# Nanobody mutations against a DUF357 domain-containing protein

Target, a DUF357 domain-containing protein: MCEETRNEAEKWLKKIENLEIHSKNKKGEEFKKNIESYISDSKYFLSKNDFVKSFEAVIWAWAFLEIGEDIKILEINNK

Starting nanobody, numbered sequentially along the chain: QLQLVESGGGLVQPGGSLRLSCAASGFTFSSYLMAWVRQPHGKGLEYIATIKFDGSSTYYSDSVKGRFTISRDNAKNTLYLQMNSLKPEDTAMYYCARFKFEKLSADNYKGQGTQVTVSS

Backbone model:
């Protein structure tokens, strides 16, 4: 569970950090801040070798990113 | 072929309850985050409930928190939404949605929807 979960957390962190997240309105700004907070949490837990919590945080970051794009309050670009 | 089929909608009085179901096929259901998404007539989409692959963690929008419960049965490839204390503002088309973790470029998959109408 440790190495596989760590690899997944690192993979999704790397992918999401390669994106530019642009808010389209005030609700989008709130979403962007929430996503950034989940990314920060994921990095924190990764640094503490809590790979389960790290993975869960980055999963939620990705979920809100997909939601924000789908409801058109975020624009997502590759860096 | 990938399919999401919603059911359980209908006409209900304010304060009433409904239980929506979503039958999933054509993909490994237990590997995906799932959501319920609603769209009132002429308005945009609102993601109201999201559930992790194994059901261990959920998220609810403020508009439904405490009234709606998302659940899943991975053995039956089925997603559920229990809706209690329904209000007229809950009137909308309700969609079952699959998240797409690996590829952000393609659409989130949604079914055809089931209509919920809350009216006296």

Every structure and binding outcome here was computed rather than measured.

## Phenylalanine 99 to tryptophan, phenylalanine 101 to tyrosine

Mutating phenylalanine 99 to tryptophan and phenylalanine 101 to tyrosine sharply decreased predicted affinity relative to the starting nanobody, the first template. In the binder's CDR3 loop, Phe99 had rested against target Ala63, Glu66 and Ile67, and Phe101 against target Trp12 and Trp62. No reliable pose emerged. Larger, more polar rings may fit this helical surface poorly, though either mutation could have been responsible.

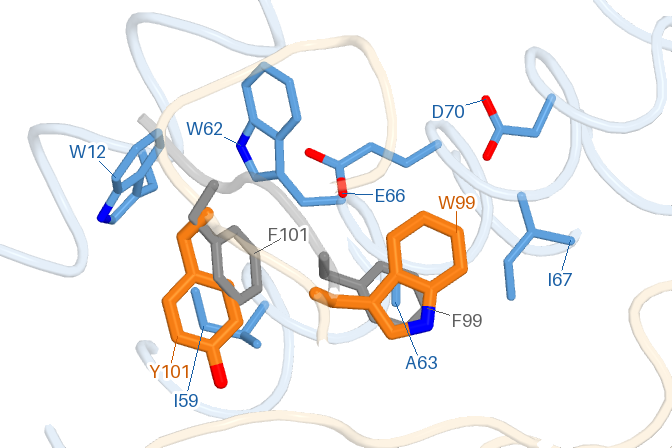
Phenylalanine 99 to tryptophan and phenylalanine 101 to tyrosine (old side chains gray, new orange), with target residues including Trp12, Trp62 and Ile67 in blue. The close-ups each come from a single predicted structure, whose polar contacts are dashed; some don't hold up in repeat predictions, and the text doesn't count them.

## Serine 57 to lysine

Serine 57 to lysine, in CDR2, was computed to be unfavorable. The serine had hydrogen-bonded to target Glu56 while touching Trp60. Lysine could in principle pair with that glutamate, but its placement was uncertain, and it may have been too long.

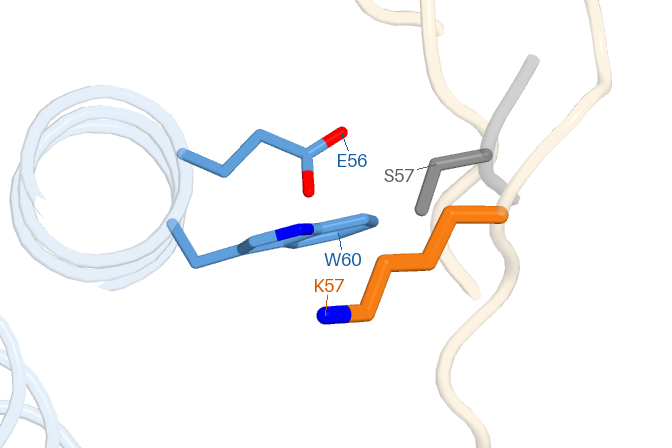
Serine 57 to lysine, beside target Glu56 and Trp60.

## Serine 105 to glycine

With serine 105 to glycine, the modelled interaction got stronger. The CDR3 serine had made no consistent contact, whereas the glycine backbone hydrogen-bonded to target Glu69. Glycine's conformational freedom probably let the loop settle against the helix. This design became the template.

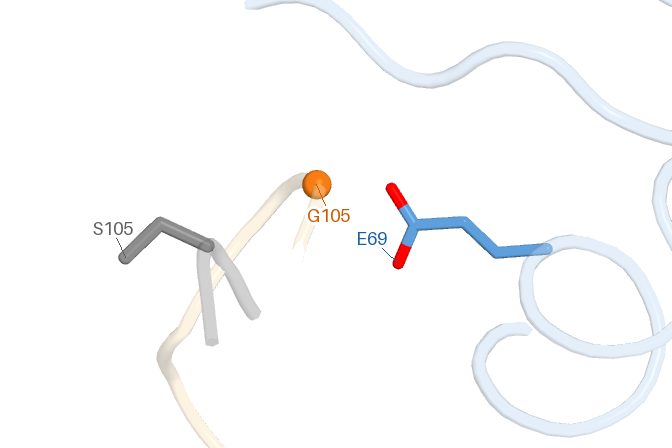
Serine 105 to glycine near target Glu69, with the old binder superposed on the new pose.

## Phenylalanine 99 to tyrosine

Phenylalanine 99 to tyrosine was far inferior by the score. Adding only a hydroxyl left no dependable pose. The ring had lain against target Ala63, Glu66 and Ile67, where a buried hydroxyl might lack room or a partner.

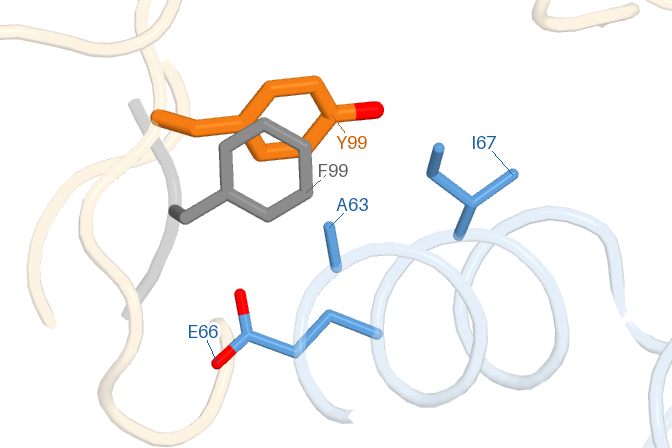
Phenylalanine 99 to tyrosine, with target Ala63, Glu66 and Ile67.

## Tyrosine 59 to phenylalanine

Predicted affinity decreased steeply with tyrosine 59 to phenylalanine, just past CDR2. The tyrosine had leaned on target Trp60 and Phe64, and the mutant could not be placed reliably. Phenylalanine keeps the ring, so those contacts did not explain the loss.

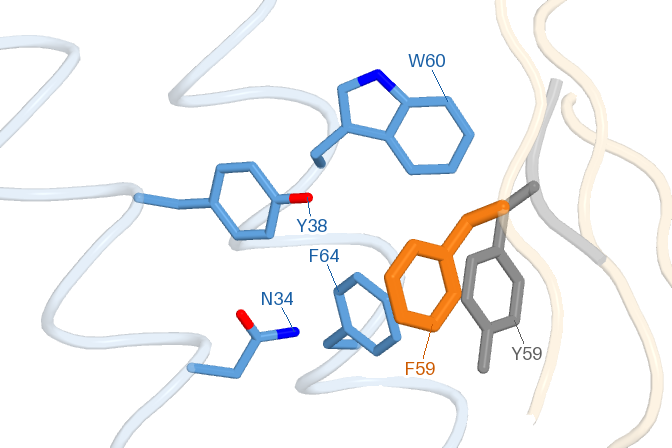
Tyrosine 59 to phenylalanine, with target Asn34, Tyr38, Trp60 and Phe64.

## Phenylalanine 99 to histidine, lysine 100 to tyrosine

Combining phenylalanine 99 to histidine with lysine 100 to tyrosine made the modelled interaction much weaker. In the template, binder Lys100 formed a salt bridge with target Glu69 and a backbone hydrogen bond to Glu66. The new pose was unresolved, but losing that charge or offering target Ala63 and Ile67 a polar ring could each have hurt.

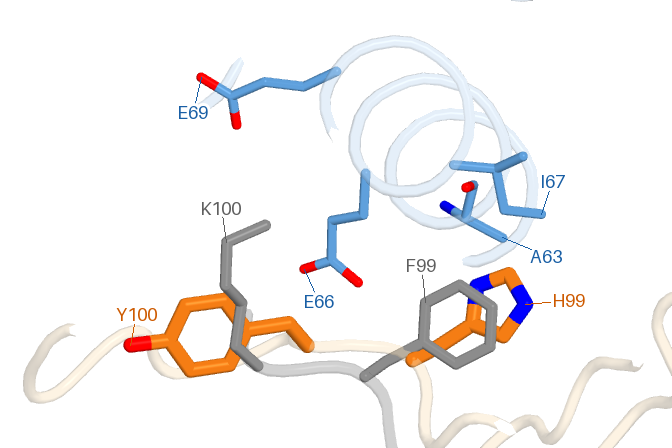
Phenylalanine 99 to histidine and lysine 100 to tyrosine, with target Ala63, Glu66, Ile67 and Glu69.

## Tyrosine 59 to glutamate, leucine 104 to isoleucine

Together, tyrosine 59 to glutamate and leucine 104 to isoleucine were computed to be very unfavorable. The first replaced the ring facing target Trp60 and Phe64 with a charge, and the second reshaped a CDR3 side chain that had touched target Leu19 and Ile76. No trustworthy complex resulted, and the effects could not be separated.

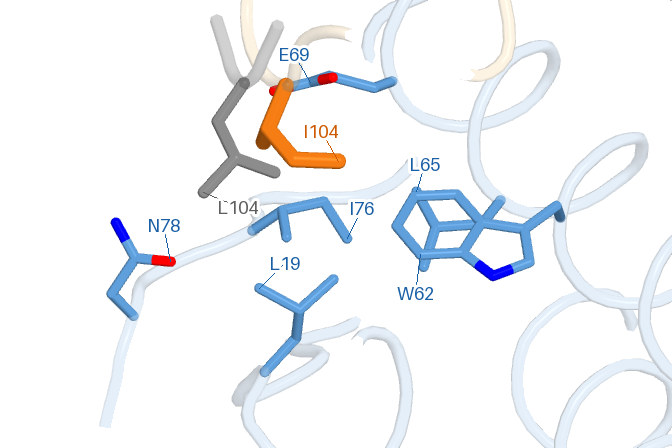
Leucine 104 to isoleucine, with target residues including Leu19, Leu65 and Ile76.

## Threonine 50 to isoleucine

Threonine 50 to isoleucine, just before CDR2, left predicted affinity essentially unchanged. Isoleucine kept the contact with target Trp60 and also reached Ile67, but binder Ser57 lost its hydrogen bond and packing with Trp60. Gain and loss plausibly cancelled, and the template kept threonine.

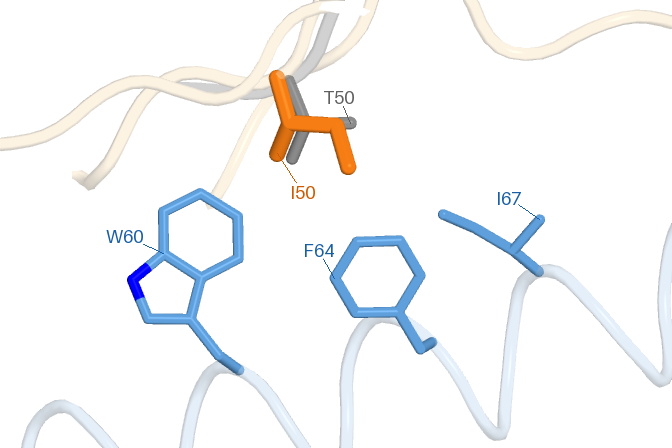
Threonine 50 to isoleucine, with target Trp60, Phe64 and Ile67.

## Serine 57 to leucine

The modelled interaction got far weaker with serine 57 to leucine. The template's serine hydrogen-bonded to target Glu56 and Trp60, which leucine's side chain cannot do. The pose was uncertain, but as with lysine, the result suggested a preference for something small and polar.

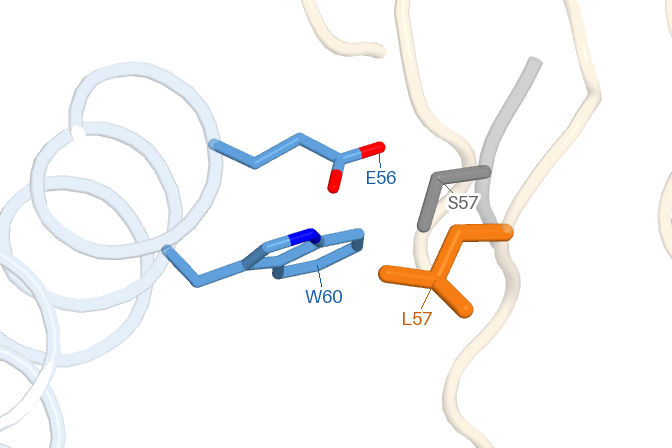
Serine 57 to leucine, beside target Glu56 and Trp60.

## Threonine 58 to alanine

Threonine 58 to alanine, at the end of CDR2, was markedly inferior by the score. The threonine had only grazed target Trp60, so contacts did not explain why no reliable pose remained. It may support the strand carrying binder Ser57 and Tyr59.

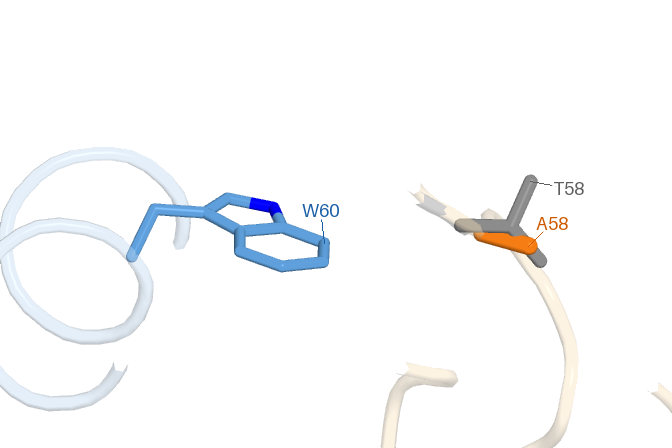
Threonine 58 to alanine near target Trp60, with the variant superposed on the earlier design's pose.

## Phenylalanine 53 to arginine, phenylalanine 101 to valine

Pairing phenylalanine 53 to arginine with phenylalanine 101 to valine greatly decreased predicted affinity. Binder Phe53, in CDR2, had met target Phe55, while binder Phe101 had nestled among target Trp12, Ile59 and Trp62. Losing either aromatic contact might explain the absence of a convincing pose.

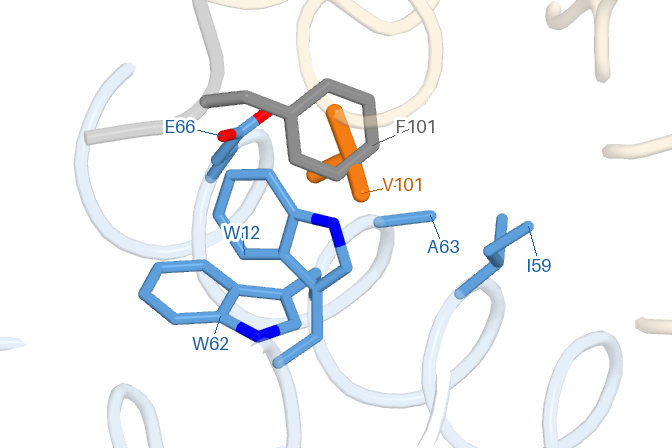
Phenylalanine 101 to valine, with target residues including Trp12, Ile59 and Trp62.

## Serine 57 to alanine, phenylalanine 99 to asparagine

Serine 57 to alanine with phenylalanine 99 to asparagine was computed to be strongly unfavorable. The design gave up the hydroxyl facing target Glu56 and Trp60, along with the ring covering target Ala63 and Ile67. Its pose was undetermined, and either loss could have mattered.

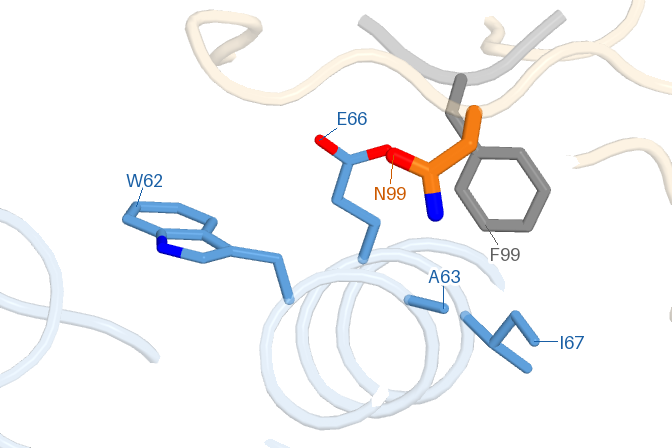
Phenylalanine 99 to asparagine, with target Trp62, Ala63, Glu66 and Ile67.

## Phenylalanine 101 to valine, leucine 104 to tyrosine

The design carrying phenylalanine 101 to valine and leucine 104 to tyrosine was far inferior by the score, with no dependable pose. Valine may have been too short to span target Trp12 and Trp62, or tyrosine too bulky beside target Leu19 and Ile76. Neither mutation was tested alone.

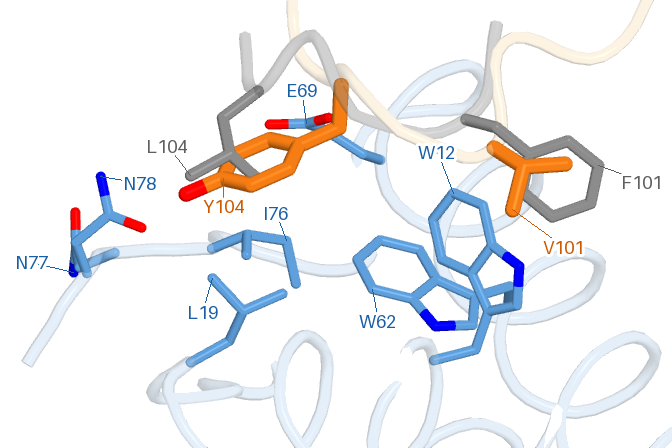
Phenylalanine 101 to valine and leucine 104 to tyrosine, with target residues including Trp12, Leu19, Trp62 and Ile76.

## Tyrosine 59 to isoleucine

After tyrosine 59 to isoleucine, the modelled interaction got much weaker. No clear arrangement replaced the tyrosine's packing against target Trp60 and Phe64. Since phenylalanine also fared badly, hydrophobicity alone seemed insufficient here.

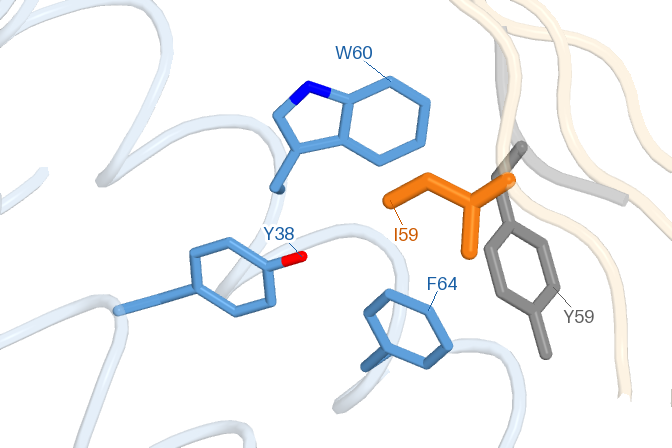
Tyrosine 59 to isoleucine, with target Tyr38, Trp60 and Phe64.

## Lysine 52 to arginine, lysine 103 to glycine

Mutating lysine 52 to arginine and lysine 103 to glycine increased predicted affinity. In CDR2, the template's Lys52 only brushed target Glu56, whereas arginine formed a salt bridge, perhaps through its longer reach. In CDR3, Lys103 had lacked a steady partner, and glycine lightly touched target Glu69. Their contributions were not separated, and both entered the template.

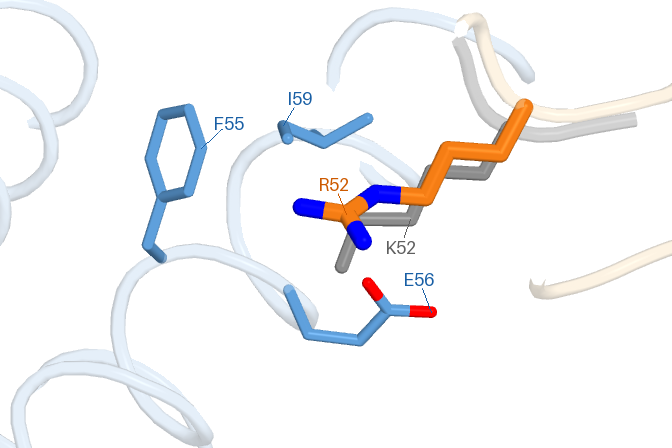
Lysine 52 to arginine, with target Phe55, Glu56 and Ile59.

## Glutamate 102 to glycine, alanine 106 to glycine

Glutamate 102 to glycine with alanine 106 to glycine, both in CDR3, was superior by the score. Position 102 went from a glancing contact with target Glu66 to a backbone hydrogen bond, while position 106 still only skimmed target Glu69. Removing a negative charge near these glutamates, or freeing the loop, may have helped. Both mutations were kept.

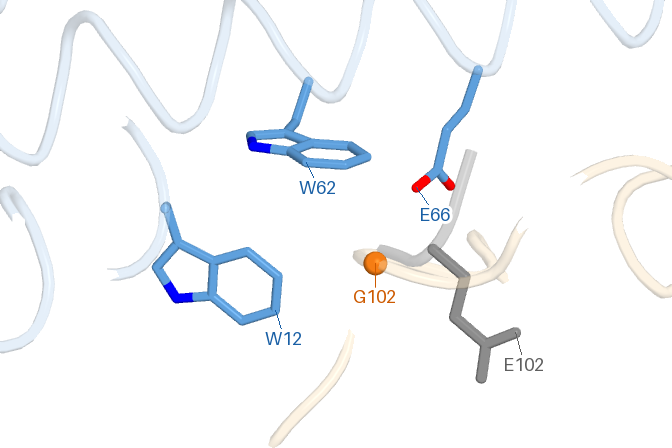
Glutamate 102 to glycine, with target Trp12, Trp62 and Glu66.

## Arginine 52 with glycines 102, 103, 105 and 106

The best design overall combined lysine 52 to arginine with glycines replacing Glu102, Lys103, Ser105 and Ala106. It was far superior to the start by the score, and its interface was confidently predicted.

Final sequence: QLQLVESGGGLVQPGGSLRLSCAASGFTFSSYLMAWVRQPHGKGLEYIATIRFDGSSTYYSDSVKGRFTISRDNAKNTLYLQMNSLKPEDTAMYYCARFKFGGLGGDNYKGQGTQVTVSS

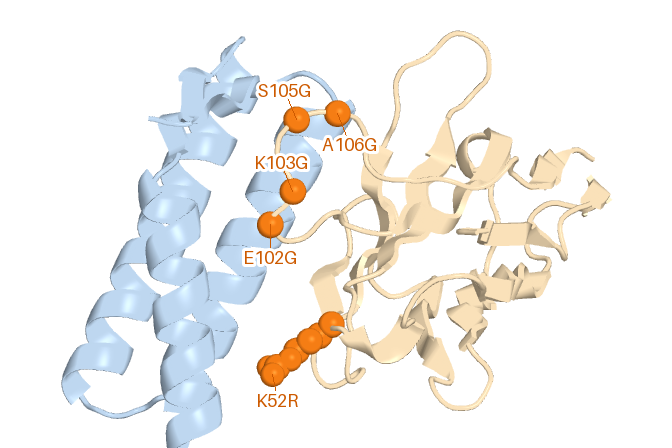
The final complex, with the target pale blue, the binder pale orange and side chains differing from the start as orange spheres.

The predictions favored aromatic binder side chains against the target's hydrophobic helical surface: Phe53 on target Phe55 and Ile59, Tyr59 on target Trp60 and Phe64, Phe99 on target Ala63 and Ile67, and Phe101 on target Trp12 and Trp62. Binder Leu33, Tyr47, Thr50 and Leu104 added further packing.

Around that core, they favored partners for the target's acidic residues. Binder Arg52 and Ser57 engaged Glu56, binder Lys100 and Lys110 paired with Glu69 and Asp70 respectively, and the glycine-rich CDR3 offered its backbone to Glu66.

They argued against bulky residues at binder position 57 and against replacing Thr58, Tyr59 or Phe99, even with close relatives of the aromatics. Replacing Phe53, Lys100, Phe101 or Leu104 also looked risky, although that evidence came only from paired mutations.